User: The target is a PAS domain-containing protein from Rhizobiaceae, possibly just one domain of it: MNDKMQAPTDFLDQATINLLSEFCIVDHWSANLANAMLKIGHRARTLHGLPEDRTAFGLLELVRCYDDSIHDKIIKLFEHAAFESRPFNFSAAIKQPSDDHRIVHCFGAYRSLEDQSDGEELYGVFLFSRGTYGHL

The starting binder is a nanobody: QVQLQESGGGLVQAGGSLRLSCAASGTLSSIYYSGWYRQAPGKQREWVAGIWSNGRTRYADFVKGRFTISRDNAKNTVFLQMNSLKPEDTAVYYCNRAESYFLQAEGPWGKGTQVTVSS

Folding the sequences together gives this model.
Amino acid sequence: MNDKMQAPTDFLDQATINLLSEFCIVDHWSANLANAMLKIGHRARTLHGLPEDRTAFGLLELVRCYDDSIHDKIIKLFEHAAFESRPFNFSAAIKQPSDDHRIVHCFGAYRSLEDQSDGEELYGVFLFSRGTYGHL
Amino acid sequence: QVQLQESGGGLVQAGGSLRLSCAASGTLSSIYYSGWYRQAPGKQREWVAGIWSNGRTRYADFVKGRFTISRDNAKNTVFLQMNSLKPEDTAVYYCNRAESYFLQAEGPWGKGTQVTVSS
Repeated sequence: MNDKMQAPTDFLDQATINLLSEFCIVDHWSANLANAMLKIGHRARTLHGLPEDRTAFGLLELVRCYDDSIHDKIIKLFEHAAFESRPFNFSAAIKQPSDDHRIVHCFGAYRSLEDQSDGEELYGVFLFSRGTYGHL
Repeated sequence: QVQLQESGGGLVQAGGSLRLSCAASGTLSSIYYSGWYRQAPGKQREWVAGIWSNGRTRYADFVKGRFTISRDNAKNTVFLQMNSLKPEDTAVYYCNRAESYFLQAEGPWGKGTQVTVSS
């Protein structure tokens, strides 16, 4: 049995990546399973309304950026990823003081860091729509 | 409210063993996760080991199979068996029992139990 899978056609040339960047913001996150803290990229912190003066957050700080109805689901997704090694995704509306809703998509997975003393982490991306440009 | 009480710490010579206990009392909600942490003076608290409700366990790399976490459901108690202790294991050891591993920062935390390993 082959234990290596060829990736589907996930190769994207630079022109296609540039097109996606016109309409999407993608930023990274990781969670060190040694201390249960999330490191969140700068653009994702800004768009969530998280403090800009640090890079590490507890999961509850992140989920409080979203409507209360989805909090328990997100917490369980992270728990299952950490101890069942299951990839996950969710979509949520970020609370905003403005009229505009901002939808985030979060994707996460487990990996082992063989060369690092910590050994294990969750990692993933946040994906945001840039919304409409000023002229529709 | 959940109150946690760690016990079993003390002074031990290098190479020795200690068994820590964490008893929970008060209002016990759904606890999926129990873990042990330690904090040496001037250092950040660090995760040592965890046990989940399905019995799965995980350990920090620095324990190298020297420590074992276990649970006694009848006593509502979680244990940390520490063998082959080294002076670098000297710290206050805390337990945390929570609905999720990712909610540990919210507590509750015990008062801790001092472990001192002399050479």

Where is the site?

Expert: It spans target helix residues L59, L60, I75, F78, E79, A82 and F83, strand residues A31, N32, A36, L38, E120 and L122, and loop residues L33, A34, N35 and D118. Numbering runs sequentially along each chain, with no antibody scheme. Every structure and binding effect here is computed, not measured.

User: The starting design has no reliable placement, so its contacts are unknown. Do N54Q in CDR2 and S100K, F102Y and L103E in CDR3 bring about stronger predicted binding?

Expert: No, predicted binding weakens. This variant cannot be placed reliably either, so contacts offer no explanation. Making CDR3 more polar may be unhelpful, but the four replacements cannot be separated. The start remains the running best.

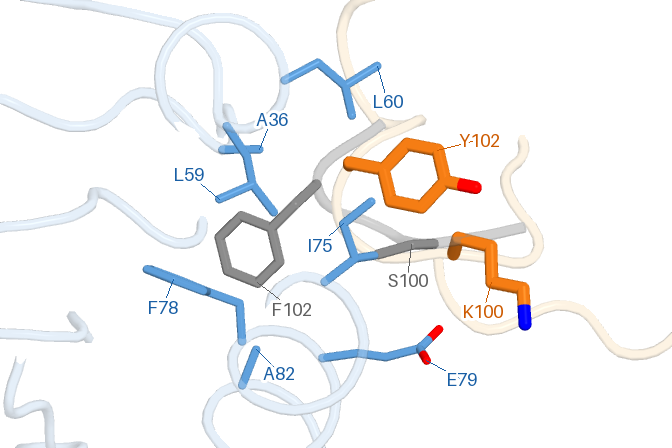
Binder replacements F102Y and S100K near target L59, L60, F78 and E79, with old side chains gray, new ones orange and target residues blue. These views use one predicted model apiece and draw its polar contacts as dashes; a bond that most other predictions lack is treated as absent in the text.

User: Again from the unplaced start, evaluate W52R in CDR2 with Y101F, F102W and L103V in CDR3: better binder, worse binder, or equivalent?

Expert: A better binder, as predicted, and the new running best. A defined interface appears. Binder W102 nestles among target A31, L33, A36, L38, L59, F78, E79, A82 and L122, and hydrogen-bonds to the F78 backbone. Binder F101 lies against L33, A36 and F83, with its backbone hydrogen-bonded to E79, while V103 meets L60 and I75. Binder R52 touches F83 and forms a salt bridge with E79. Tryptophan plausibly suits this mostly hydrophobic pocket, offering a broad ring and a hydrogen-bond donor, though the gain belongs to all four replacements together.

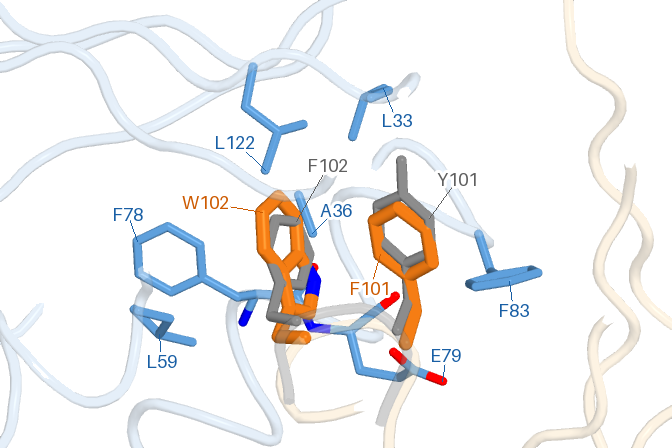
Binder F102W and Y101F with target L33, A36, L59, F78, E79, F83 and L122.

User: Binder Y32 in CDR1 has no steady contact, N54 hydrogen-bonds to target E84, and S100 to target E79. Statement: Y32K, N54D and S100Q would impair recognition of the target. True?

Expert: Not true; recognition is predicted to improve, and all three carry forward. Binder K32 and D54 both rest against target F83, while Q100 only grazes I75 and E79. The nanobody shifts: its R52 leaves E79 to hydrogen-bond with the A82 backbone, its framework W47 reaches N35, its R56 forms a salt bridge with E120, and its Y33 leaves F83. The benefit may come from this repositioning as a whole.

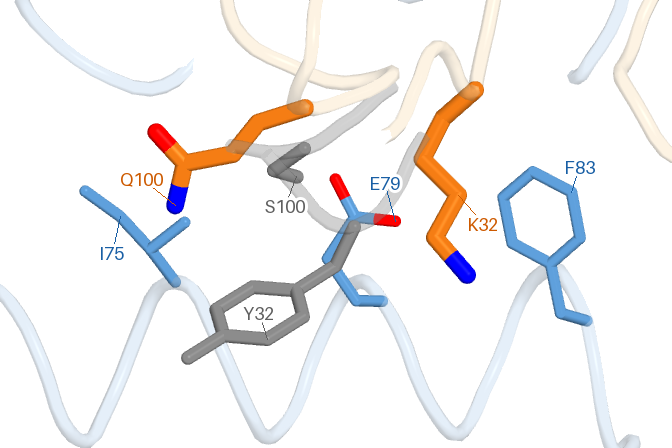
Binder S100Q and Y32K with target I75, E79 and F83.

User: So binder D54 touches F83, Q100 grazes I75 and E79, W102 fills the pocket, and V103 touches L60. Might you tell me if D54N, Q100S, W102F and V103L make a weaker binder?

Expert: Yes, a weaker binder by prediction, so the running best stays. Binder F102 occupies much the same pocket and makes a backbone hydrogen bond to target E79, but lacks tryptophan's L33 contact and bond to F78. Binder N54 has no steady partner, S100 bonds to E79, and L103 touches L60 and I75. Elsewhere, binder R58 gains E120, but R52 loses its A82 bond and Q104 leaves N35. The smaller ring at 102 is a plausible cause, though it is not isolated.

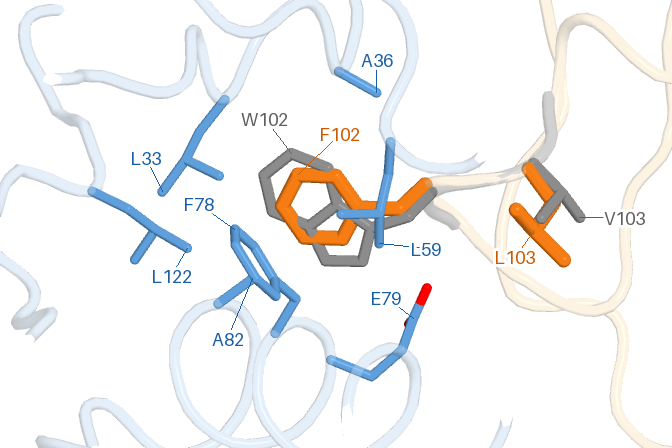
Binder W102F and V103L with target L33, A36, L59, F78, E79, A82 and L122.

User: In CDR2, R52 bonds to the target's A82 backbone and touches F83, which S53 brushes and D54 also touches. Do R52G, S53N and D54E bring about stronger binding?

Expert: No, predicted binding weakens sharply, and the variant is dropped. It has no dependable position on the target. Glycine removes the entire arginine side chain, a likely contributor, although its two altered neighbours may matter too.

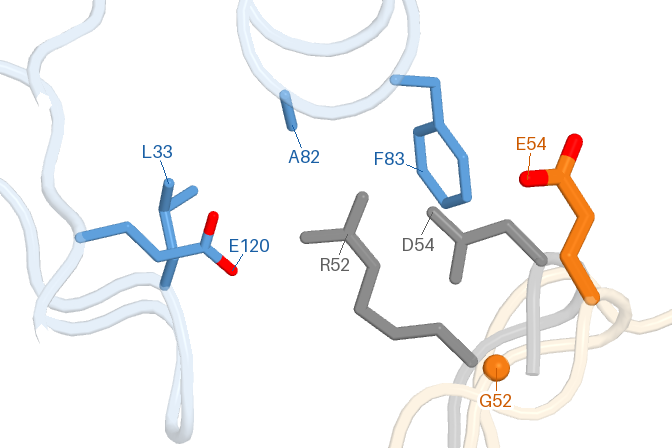
Binder R52G and D54E, laid onto the earlier design's pose, with target L33, A82, F83 and E120.

User: Binder V103 sits against target L60. Evaluate V103L alone: better, worse, or equivalent?

Expert: Better in the predictions, and it becomes the running best. The restored leucine still touches L60, while binder W102 loses its contact with E79. The contacts do not explain the gain, though a longer hydrophobic side chain may fit L60 more snugly. This suggests that leucine was not the problem in the variant containing W102F.

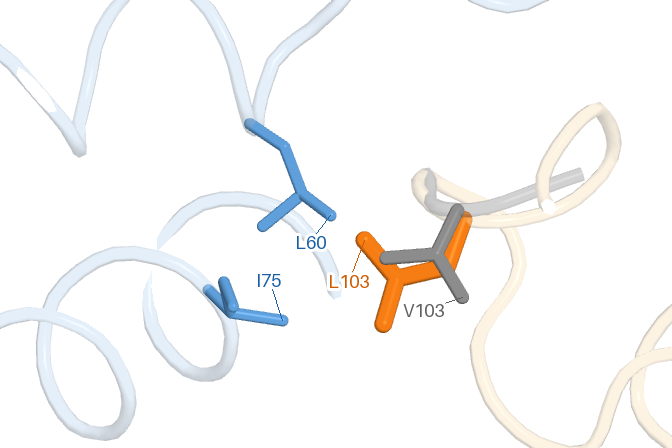
Binder V103L with target L60 and I75.

User: Binder R52 still holds the A82 backbone and touches F83. Statement: R52Y would impair recognition. True?

Expert: True, predicted recognition is severely impaired, so arginine stays. Tyrosine keeps the F83 contact but loses the hydrogen bond. The nanobody shifts, and its K32, W47 and R58 part from target F83, N35 and A34, respectively. Arginine's long reach and hydrogen-bond donors probably help position the binder in a way that an aromatic ring does not.

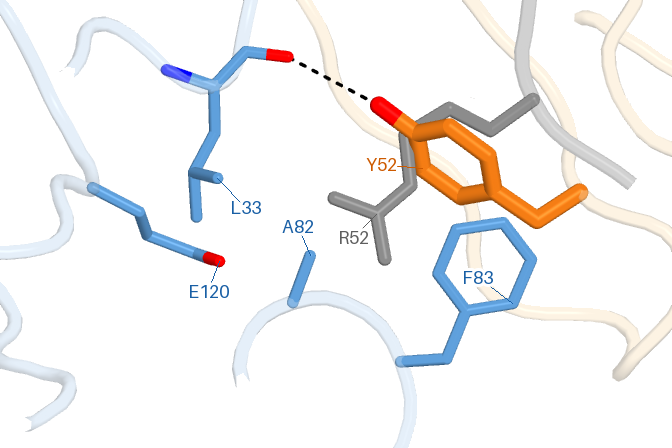
Binder R52Y with target L33, A82, F83 and E120.

User: In CDR3, Q100 skims target I75 and E79, F101 touches L33, A36 and F83 and bonds through its backbone to E79, and Q104 touches N35 and A36. I wonder whether Q100N, F101N and Q104R make a weaker binder.

Expert: Yes, a much weaker one is predicted, and none carries forward. No trustworthy arrangement emerges. A small polar asparagine at 101 probably covers that hydrophobic patch poorly, but the other two replacements could share responsibility.

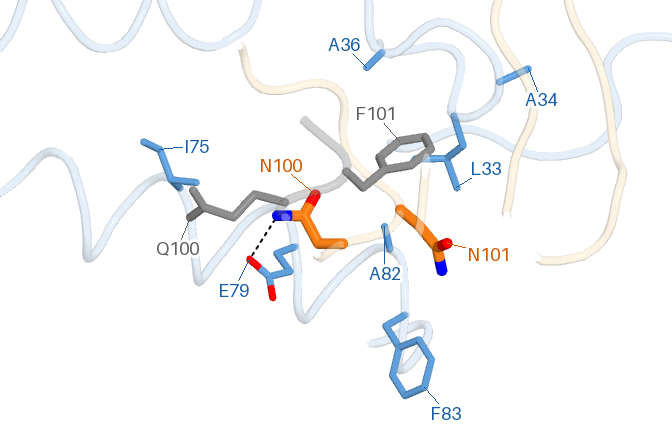
Binder F101N and Q100N with target L33, A36, I75, E79 and F83.

User: Binder Y33 brushes target A34. Binder R58 touches A34, hydrogen-bonds to the S117 backbone and forms a salt bridge with E120. Binder Q104 touches N35 and A36, and E106 touches L60. Do Y33D, R58H, Q104A and E106T strengthen binding?

Expert: No, computed binding weakens greatly, leaving the running best unchanged. The variant cannot be placed with confidence. Four side chains around the pocket shorten at once, so several contacts may be lost together, and no single cause can be assigned.

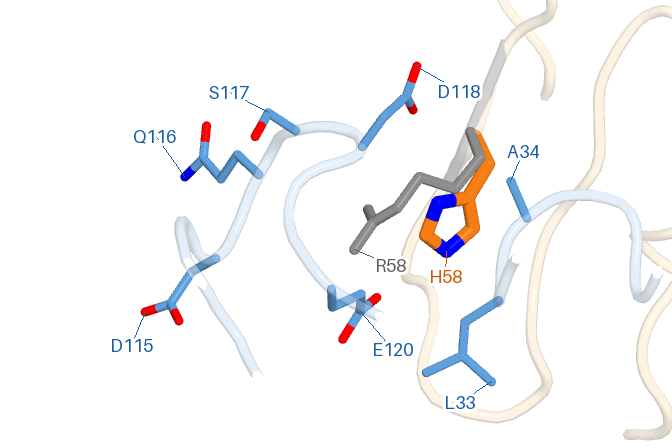
Binder R58H, laid onto the earlier design's pose, with target A34, S117, D118 and E120.

User: Take binder R58 alone, with those same links to A34, S117 and E120. Evaluate R58N: better, worse, or equivalent?

Expert: About equivalent in the predictions, so R58 is retained. Asparagine keeps the A34 contact but loses both the hydrogen bond and the salt bridge, while binder D54 settles against F83 and F101 gains A82. Those polar links appear dispensable, perhaps because they are exposed to water or because the new contacts compensate.

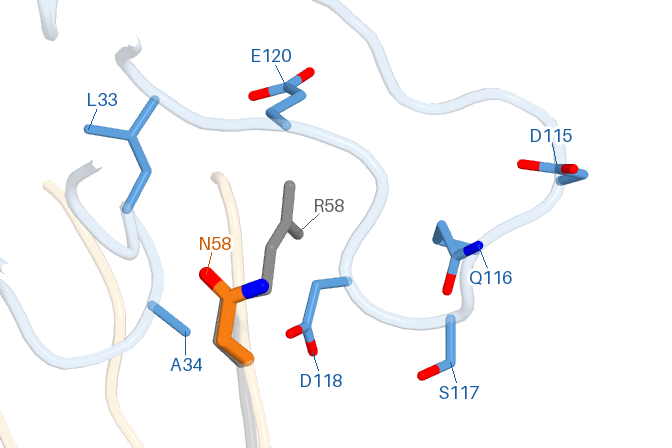
Binder R58N with target A34, S117, D118 and E120.

User: In the running best, D54 makes only slight contact with target F83. Statement: D54W would impair recognition. True?

Expert: True, it is predicted to be badly impaired, and aspartate stays. Tryptophan also just grazes F83, so the large ring adds no real packing, and a new salt bridge from binder R52 to target E120 does not rescue it. The contacts leave the loss unexplained; aspartate may support the shape of CDR2.

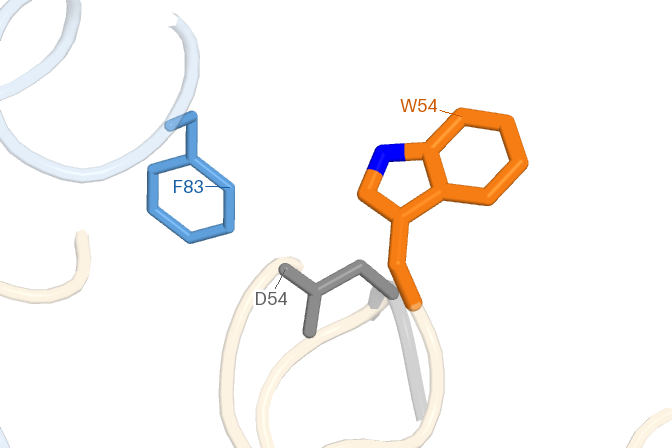
Binder D54W with target F83.

User: Binder T57 in CDR2 has no steady target contact. Could you tell me if T57I makes a weaker binder?

Expert: Not weaker; stronger, in fact, according to the prediction, and it becomes the running best. Isoleucine has no steady contact either, but binder R52 gains a hydrogen bond to the target's L33 backbone and D54 rests against F83. The effect is probably indirect: isoleucine favors extended backbone shapes and may steady CDR2.

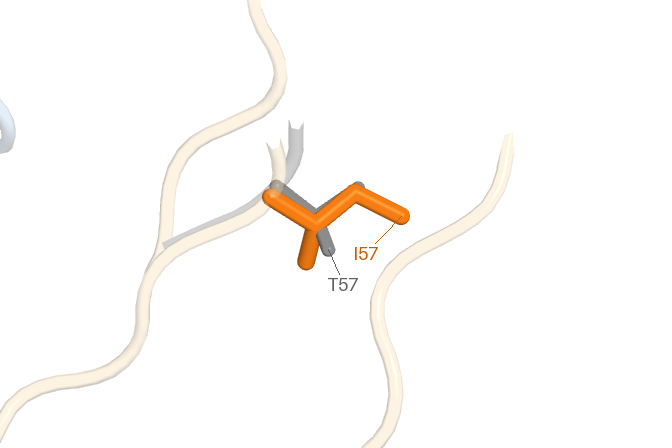
Binder T57I, with no target residue close enough to be drawn.

User: Binder R56 lies against target E120 and forms a salt bridge with it. Does R56K bring about stronger binding?

Expert: No; predicted binding roughly matches the running best, which keeps R56. Lysine preserves both the contact and the salt bridge, suggesting that either long, positive side chain serves here.

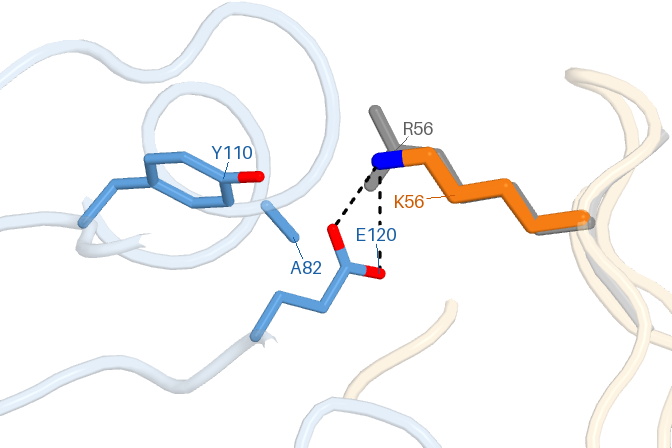
Binder R56K with target A82, Y110 and E120.

User: Binder Y33 skims A34, R56 pairs with E120, and F101 covers L33, A36 and F83 while its backbone bonds to E79. Evaluate Y33N, R56Y and F101Y: better, worse, or equivalent?

Expert: A far worse binder is predicted, and the variant is set aside. Its placement becomes uncertain. Position 56 loses its charge, 101 brings a hydroxyl to a hydrophobic patch, and 33 loses its ring; any of these could contribute.

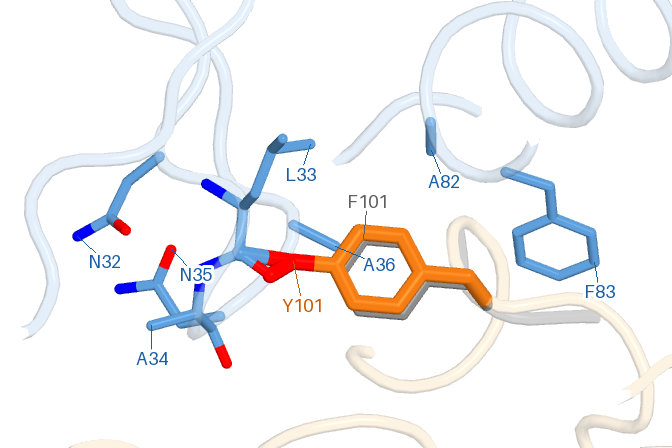
Binder F101Y with target L33, A36, A82 and F83.

User: Binder Q104 rests against target N35 and A36. Statement: Q104N would impair recognition. True?

Expert: True, predicted recognition is impaired, so glutamine stays. Asparagine hydrogen-bonds to the N35 backbone, and binder F101 gains A82, but the packing of 104 against N35 and A36 disappears. Glutamine's extra methylene probably provides a fit worth more than the new bond.

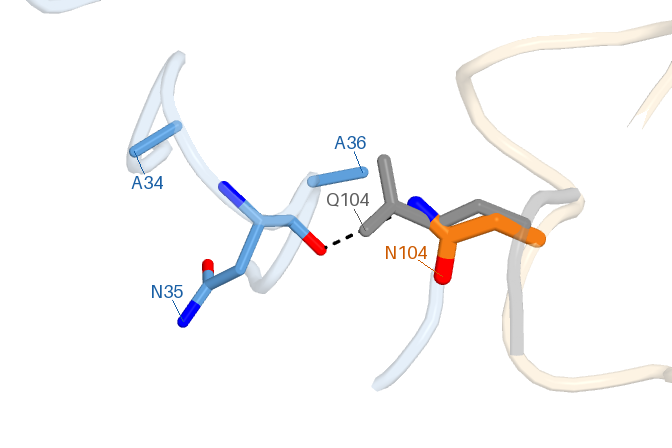
Binder Q104N with target A34, N35 and A36.

User: Which design is best overall?

Expert: The one completed by T57I, which is predicted to bind far better than the start, with a confidently modelled interface. It carries Y32K, W52R, N54D, T57I, S100Q, Y101F and F102W, with position 103 back at leucine.

Its sequence is: QVQLQESGGGLVQAGGSLRLSCAASGTLSSIKYSGWYRQAPGKQREWVAGIRSDGRIRYADFVKGRFTISRDNAKNTVFLQMNSLKPEDTAVYYCNRAEQFWLQAEGPWGKGTQVTVSS

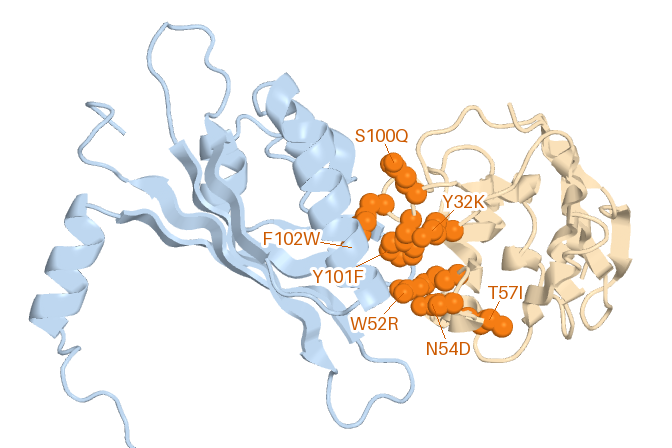
The whole final complex, with the target pale blue, the binder pale orange and side chains that differ from the start as orange spheres.

User: What does this target want from a binder?

Expert: The predictions favor a hydrophobic CDR3 centre: W102 in the pocket, bonded to the target's F78 backbone, F101 over L33, A36 and F83, and leucine rather than valine at 103 against L60. The two aromatics were only changed alongside other residues, so their separate contributions are inferred.

Around that centre, they favor binder R52 reaching the L33 and A82 backbones, D54 and K32 beside F83, Q104 against N35 and A36, and I57 as indirect support. Binder W47 on A34 and N35, and E106 on L60, complete the rim. Near target E120, position 56 accepts arginine or lysine, and 58 can give up its charge for asparagine.

The predictions argue against tyrosine at 52, tryptophan at 54 and asparagine at 104, and, less directly, against more polar side chains at 101 to 103 or replacing Y33.